# Nanobody recognition of a cyclophyllidean FABP domain

A site that mixes greasy and charged surfaces poses a double problem: a binder must cover the hydrocarbon while finding partners for the polar groups it takes out of water. The target here was an FABP domain-containing protein from Cyclophyllidea, possibly one domain of a longer chain. Its helices presented nonpolar residues, while neighboring strands and loops offered hydroxyls, charges and backbone groups. All structures were computer models, and every effect on binding was predicted from those models rather than measured.

Target sequence: MEKFLGIWKVESNEDFHKFLNHFGVPSPLARLVASFGSTTEFSRIDENTYEIAISSVKGKTQAAFKLGEEFNEKCSGDTLLKSKITIDNGVMKHFQYGGNDDITTTRTINGELMTVIYNVGDLTCSRIYKRCTK

Starting nanobody: QVQLVESGGGLVQAGGSLRLSCAASGRTSSIDYMGWFRQAPGKERDIVAAIILFSGSTYYADSVKGRFTISRDNAKNTVYLQMNSLKPEDTAVYYCNALIFDIDKGYVPLSWGQGTQVTVSS

Here is the predicted structure of the unmutated complex.
């Protein structure tokens, strides 16, 4: 978990607009939405408890978690997902259940960059985040 | 848990106008995108017009630019499609959809309406 602690800001959107195209969003609007910034912060609450906080144009969400344990995660609107975060061999997997599709987000770090891969069914897309200071 | 109801379809002569409505109910406070699609017999469902609700940015298919206008009433969680200068080629079932973007968590719920028939006679 230690490598993931800190603030991460979207650096590059790769093919993220194609993710939105899959759901029927036309490319000009999908590219517009993909251009909005996002910040993910991982922090330590105590010895075994962490926090994920996500800030975007839609506001801020946050949830406390323990590695390997299910937790409730608020998404946009009032929907609560059942979520779990694990780390194996330096690879973070973030599982989200109870929405329209189950989603697995994979986070890996190389230096000051974090690659985030979203998997929804057979669809895969990615974003690159860069570590930043508060 | 978003329900969508289309209305305003019907039979109209070529050159006429119709206004379609798509009313959203349920967990509507987070809807980010609403779009209009149409499907003619034997054809695939095609994008017509769409709007990003929090920015007001719009999209129109080339076949409807200058004739159709998408608009919104955020107080009623409703989008409209004003269709002017209608052609027989516009005959289709018109569907709306709504999407909640939770991009940072990879969650993108999608809802569709049941459709409303538009028939343009020559």
């Amino acid at each position: 978990m230690e490598k993931f602690l800190g603030i991460w800001k979207v650096e590059s959107n790769e093919d993220f607009h194609k993710f939105l195209n899959h759901f029927g969003v036309p490319s000009p609007l999908a590219r517009l939405v993909a251009s909005f910034g996002s910040t993910t912060e991982f922090s330590r609450i105590d010895e075994n408890t962490y926090e994920i906080a996500i800030s975007s144009v839609k506001g801020k969400t946050q949830a406390a978690f323990k590695l390997g344990e299910e937790f409730n995660e608020k998404c946009s609107g009032d929907t609560l997902l059942k979520s779990k975060i694990t780390i194996d061999n330096g690879v973070m997997k973030h599982f989200q259940y109870g929405g329209n599709d189950d989603i697995t987000t994979t986070r890996t770090i190389n230096g000051e960059l974090m690659t985030v891969i979203y998997n929804v069914g057979d669809l895969t897309c990615s974003r690159i985040y860069k570590r930043c200071t508060k | 848990q978003v329900q969508l109801v289309e209305s305003g379809g019907g039979l109209v002569q070529a050159g006429g106008s119709l206004r379609l409505s798509c009313a959203a109910s349920g967990r509507t406070s987070s809807i980010d995108y609403m779009g209009w699609f149409r499907q003619a017999p034997g054809k695939e469902r095609d994008i017509v017009a769409a709007i990003i609700l929090f920015s007001g940015s719009t999209y129109y298919a080339d076949s409807v630019k200058g004739r159709f206008t998408i608009s919104r009433d955020n107080a009623k969680n409703t989008v409209y499609l004003q269709m002017n200068s209608l052609k027989p080629e516009d005959t289709a079932v018109y569907y709306c959809n709504a999407l909640i973007f939770d991009i940072d968590k990879g969650y993108v719920p999608l809802s569709w309406g049941q459709g409303t028939q538009v028939t343009v006679s020559s």

Numbering runs sequentially along each chain and follows no antibody scheme. The starting nanobody engaged the target's F16, F19, L20 and F23 through CDR3, which also formed a salt bridge from D104 to target R127. CDR1 and CDR2 lay against the target's surface around P26 and L29. Each mutant was compared with the parent sequence, meaning the best design up to that point.

## 1. F101H

F101H yielded a binder predicted to grip the target less firmly than the parent sequence. In CDR3, F101 had rested against the target's L20, V25 and V33, with its backbone hydrogen-bonded to K58. The mutant could not be placed reliably, so its contacts were unknown. A smaller, more polar ring was plausibly a poor match for this aliphatic patch.

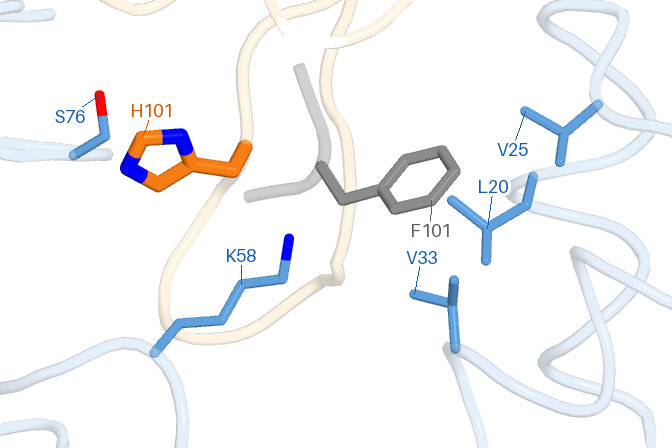
F101H beside target L20, V25, V33 and K58, with the old side chain in gray, the new one in orange and target residues in blue. Dashes in these pictures mark polar contacts in a single prediction; some don't hold up in repeat predictions, and the text doesn't count them.

## 2. F101Y

With F101Y present, the binder's predicted hold loosened greatly. Tyrosine kept the aromatic ring but added a hydroxyl near the same nonpolar patch. The modelled placement was again uncertain. Burying that hydroxyl may have been costly in this sequence, though no dependable contacts supported the idea.

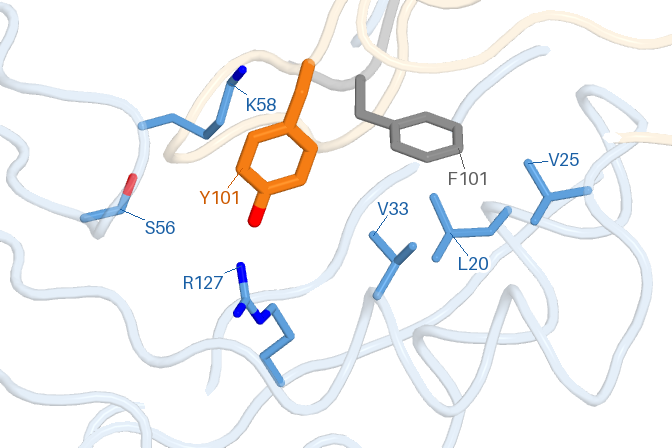
F101Y with target L20, V25, V33 and K58.

## 3. S55A and L110R

The binder bearing S55A and L110R was predicted to outperform the parent sequence. In CDR2, serine and alanine alike only grazed target L32. In CDR3, L110 had skimmed the target's F23 and N100, whereas R110 settled against F23, and binder I103 gained contact with target L20. Arginine's long side chain can lie along an aromatic ring, which may have helped, but neither mutation was tested alone. Both were carried forward.

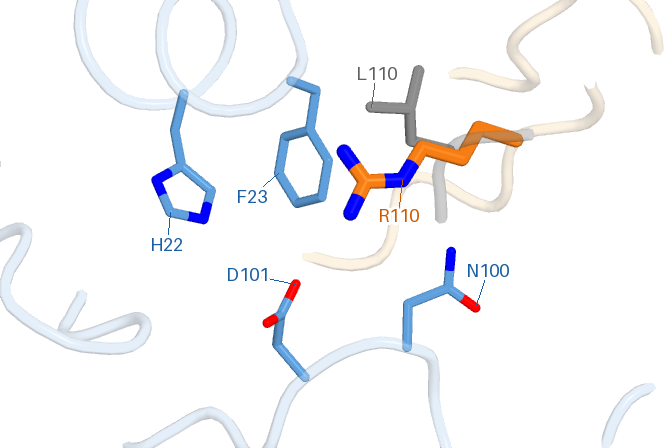
L110R with target H22, F23, N100 and D101.

## 4. G106M

Once G106M was introduced, the nanobody became a tighter binder in the prediction. Glycine at this CDR3 position had only brushed the target's F19 and I103. Methionine reached both, along with F16, Y118 and V120, and its flexible, nonpolar chain probably suited this cluster between helix and strands.

Elsewhere, binder R110 gained a hydrogen bond to the backbone of target F23, while binder I103 and K105 lost their nonpolar contacts with target L20 and T61, respectively. M106 joined the parent sequence.

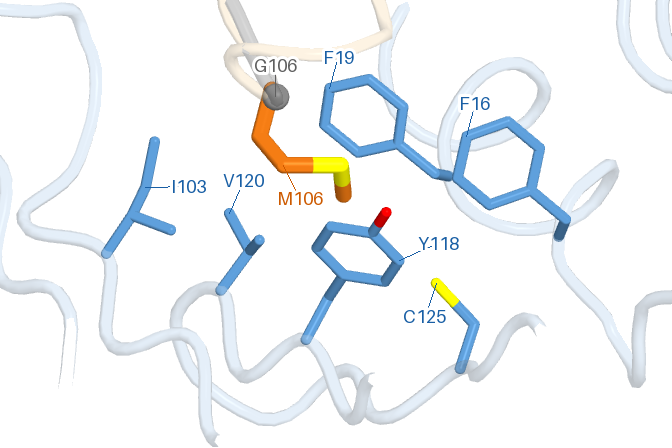
G106M with target F16, F19, I103, Y118 and V120.

## 5. R27I and D102N

With the parent sequence as the baseline, R27I and D102N together lowered predicted affinity. R27 in CDR1 had formed a salt bridge with target D78, and isoleucine found no lasting partner. D102 in CDR3 had hydrogen-bonded to the side chain and backbone of target S76, whereas asparagine bonded to S56.

Binder F101 also lost touch with target L20 and V25, and binder I103 with V33. New contacts from binder Y33, A50 and F54 apparently did not compensate. The penalty could not be assigned to either mutation alone.

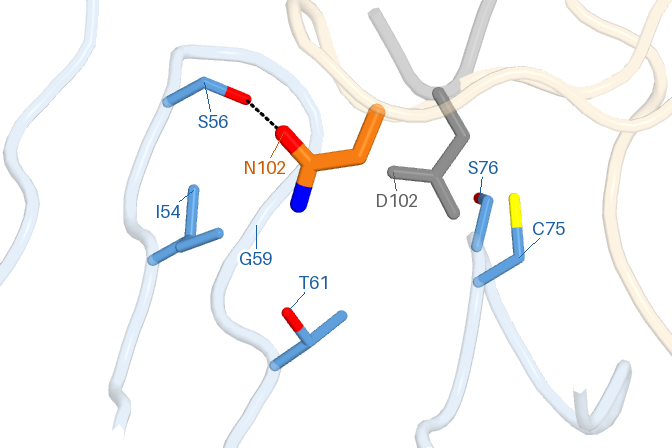
D102N with target I54, S56, T61, C75 and S76.

## 6. F101Y

With F101Y, now alongside A55, M106 and R110, the binder likely ranked below the parent sequence. Tyrosine kept contact with target L20 and V33 but lost V25. A backbone hydrogen bond to target K58 appeared, and binder I103 regained target L20. The hydroxyl may have disturbed the ring's fit in this background.

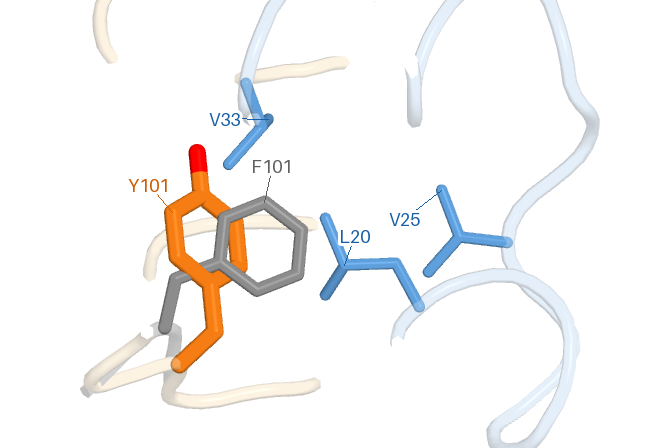
F101Y with target L20, V25 and V33.

## 7. P109E

P109E yielded a binder expected to grip the target more firmly than the parent sequence. Proline had made no persistent contact from this CDR3 position, and glutamate only approached the target's S76 and T79. Binder F101 gained a backbone hydrogen bond to target S76, and binder I103 met target L20. Meanwhile, the binder lost the R27 salt bridge to D78, the F101 contact with V25 and a D102 hydrogen bond to S76.

Glutamate's own contacts did not explain the gain; removing proline's backbone constraint may have let the loop settle differently. E109 was retained.

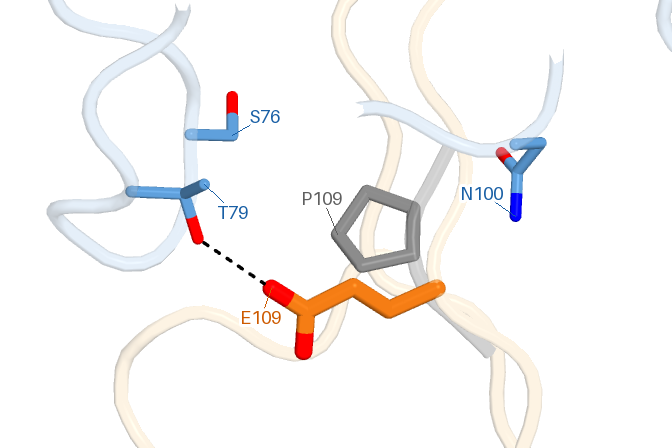
P109E with target S76, T79 and N100.

## 8. I52V and K105S

When I52V and K105S were both present, the predicted hold loosened. In CDR2, valine preserved isoleucine's contacts with target L29 and V33. In CDR3, K105 had stretched along the target's I54, E73, K74 and C75, hydrogen-bonding to T61 and the K74 backbone, and through its own backbone to Q96. Serine made only glancing contacts, and binder Y107 lost its hydrogen bond to target T79. The loss of lysine's reach was the likelier cause, although the pairing left this unproven.

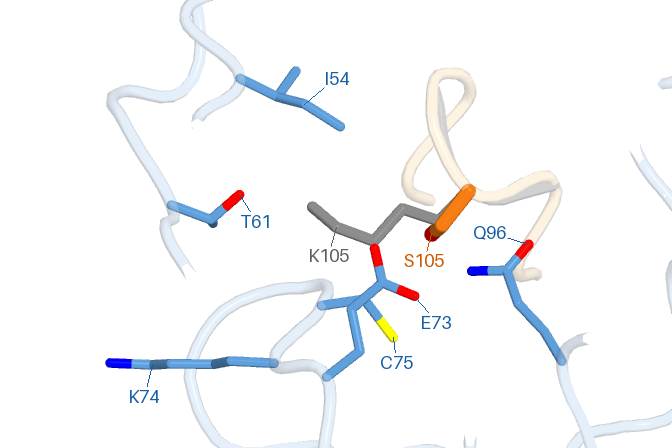
K105S with target I54, T61, E73, K74, C75 and Q96.

## 9. F101Y

The binder bearing F101Y, this time with E109 in place, performed like the parent sequence in the prediction. Both rings touched target L20 and V33, and both residues made backbone hydrogen bonds to K58 and S76. Binder R110 gained a bond to the target's F23 backbone, while binder I100 left target S76.

The parent's phenylalanine no longer touched V25, so tyrosine perhaps had less to lose. Its cost evidently depended on the surrounding loop. F101 was kept.

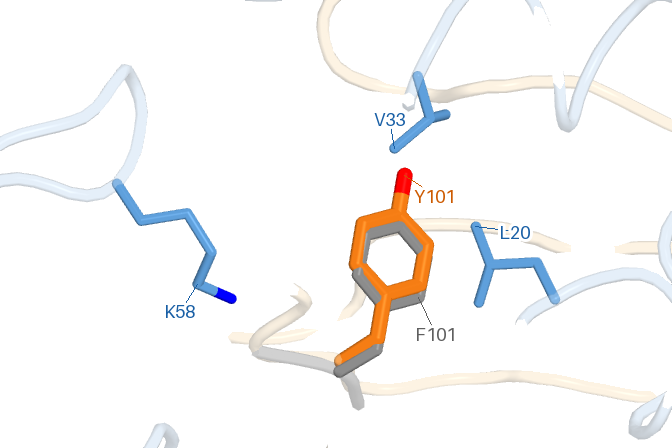
F101Y with target L20, V33 and K58.

## 10. Y107P

Once Y107P was introduced, the nanobody became a weaker predicted binder. Y107 in CDR3 had lain against the target's C75, T79, L81 and G99 and hydrogen-bonded to T79. Proline instead met F19, L20 and F23, and the binding pose shifted.

Despite some new contacts, binder I100 and F101 lost their links to target S76, and binder I103 left target F16. Proline probably both removed a useful side chain and reshaped the loop.

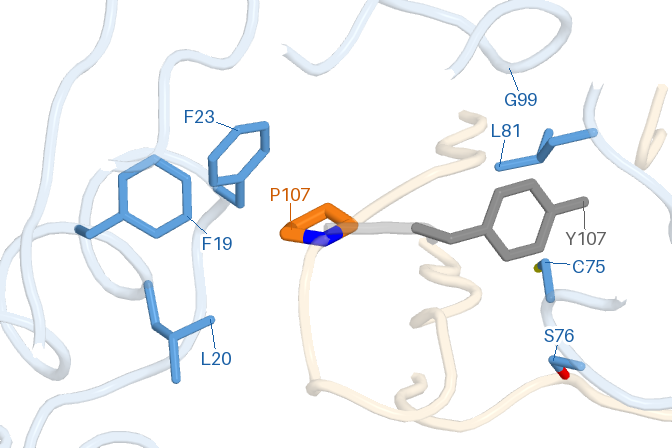
Y107P with target F19, L20, F23, C75, L81 and G99.

## 11. Y107R

Against the parent sequence, Y107R lowered computed affinity. Arginine still touched target C75 and L81 but gave up G99 and T79, including the hydrogen bond. Binder I100 and F101 again lost target S76, and binder V108 lost its backbone bond to target N100. Together with the proline result, this suggested that the position suited a flat ring with a polar tip.

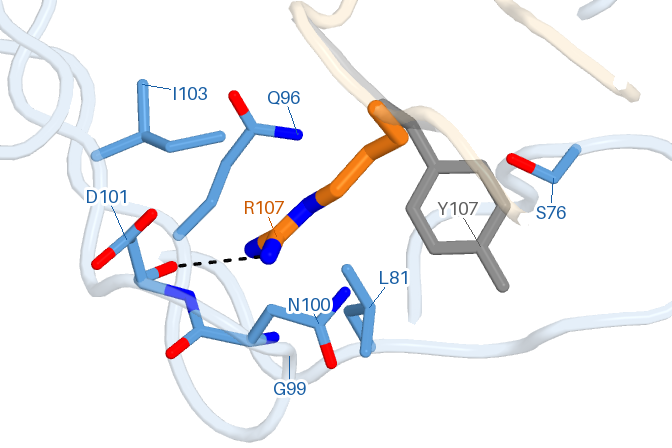
Y107R with target S76, L81, Q96 and G99.

## 12. M106G

With M106G, the binder likely ranked alongside the parent sequence. Restoring glycine left only faint contact with the hydrophobic cluster, and binder K105 lay less closely along target E73, K74 and C75. However, binder D102 gained a salt bridge to target K58, binder S30 bonded to the target's G77 backbone, and binder L99 met target F23.

These gains may have offset the loss. Methionine's earlier advantage thus appeared to depend on context, although M106 remained in the parent sequence.

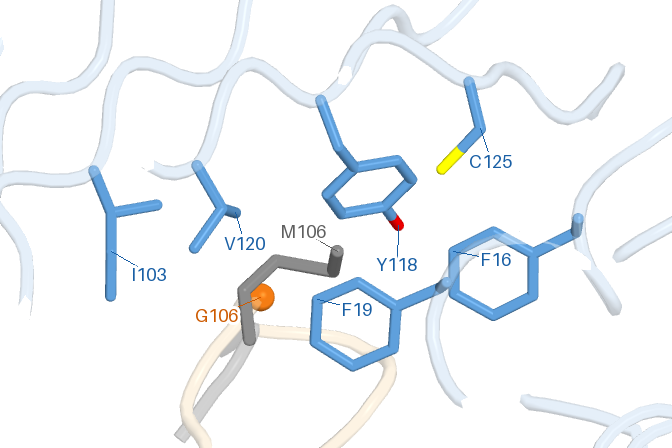
M106G with target F16, F19, I103, Y118 and V120.

## 13. F54I

F54I yielded a binder predicted to grip just as firmly as the parent sequence. In CDR2, phenylalanine had touched target F36, and isoleucine touched both F36 and V57. These loop residues seemed to accept a nonpolar partner whether aromatic or branched. F54 stayed.

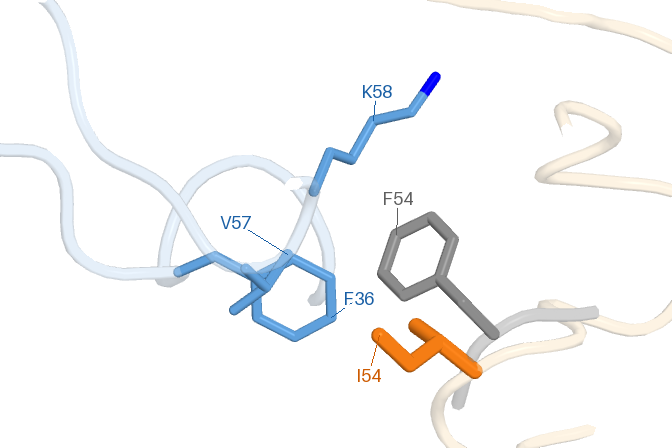
F54I with target F36, V57 and K58.

## 14. L99F and F101Y

With L99F and F101Y together, the modelled hold loosened sharply. In CDR3, L99 had only skirted target F23 and V25, whereas phenylalanine pressed against V25. Y101 kept target V33 and its backbone hydrogen bonds but lost L20. Binder I52, F54 and M106 lost target V33, F36 and V120, respectively.

Because F101Y alone had been neutral in this parent, the result implicated L99F, either by itself or in combination with tyrosine. The added bulk may have crowded the interface.

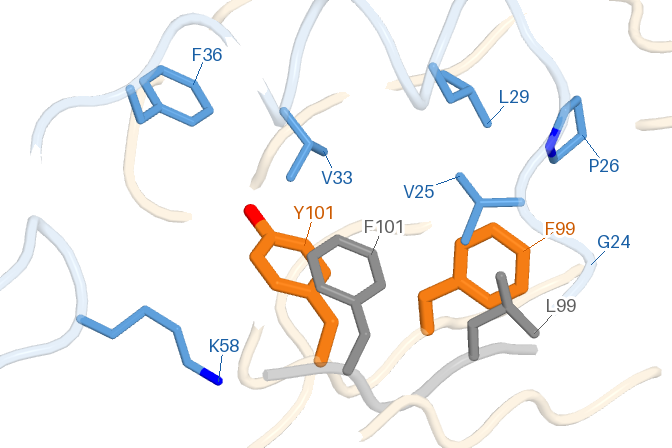
L99F and F101Y with target V25, P26, L29, V33, F36 and K58.

## 15. I103L

The binder bearing I103L was predicted to perform like the parent sequence. Both isomers at this CDR3 position contacted the target's F16, F19, L20 and V33. Nonpolar volume apparently mattered more than the position of the branch, and isoleucine was kept.

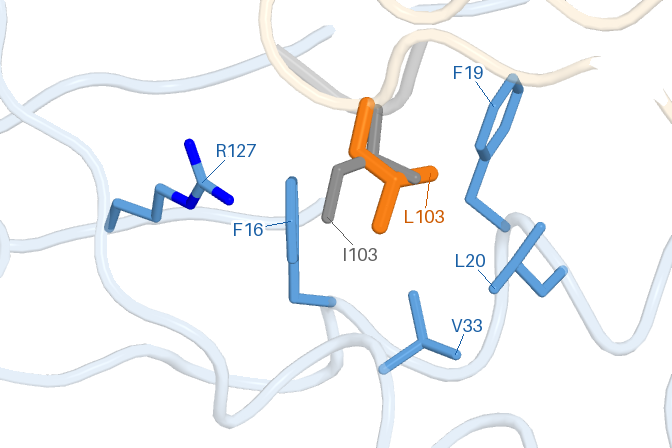
I103L with target F16, F19, L20 and V33.

## The resulting design and the preferences of the site

The best design combined S55A, G106M, P109E and L110R. It was predicted to bind far better than the starting nanobody, with a confidently modelled interface.

Final nanobody: QVQLVESGGGLVQAGGSLRLSCAASGRTSSIDYMGWFRQAPGKERDIVAAIILFAGSTYYADSVKGRFTISRDNAKNTVYLQMNSLKPEDTAVYYCNALIFDIDKMYVERSWGQGTQVTVSS

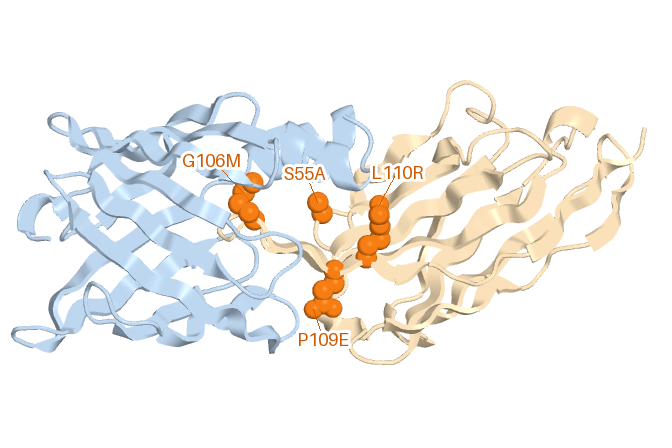
The whole final complex, with the target in pale blue, the binder in pale orange and side chains that differ from the start as orange spheres.

The predictions favored a CDR3 that laid nonpolar side chains against the target's helices. Phenylalanine was the most dependable choice at binder position 101, while isoleucine or leucine served at 103. Methionine at 106 reached a hydrophobic cluster but was dispensable in the final background. In CDR2, position 54 accepted phenylalanine or isoleucine.

Toward the strands, the models favored tyrosine at binder position 107 and probably the long lysine at 105. Binder D104 stayed paired with target R127, and binder D32 with target K58, though neither was varied. Glutamate was preferred to proline at 109, perhaps indirectly, and A55 and R110 were supported only as a pair.

The predictions argued against histidine at binder position 101, proline or arginine at 107, and the pairs R27I with D102N, I52V with K105S, and L99F with F101Y. Tyrosine at 101 was at best neutral. Overall, they favored closely fitting nonpolar groups on the helices, with polar groups placed where strands and loops offered partners.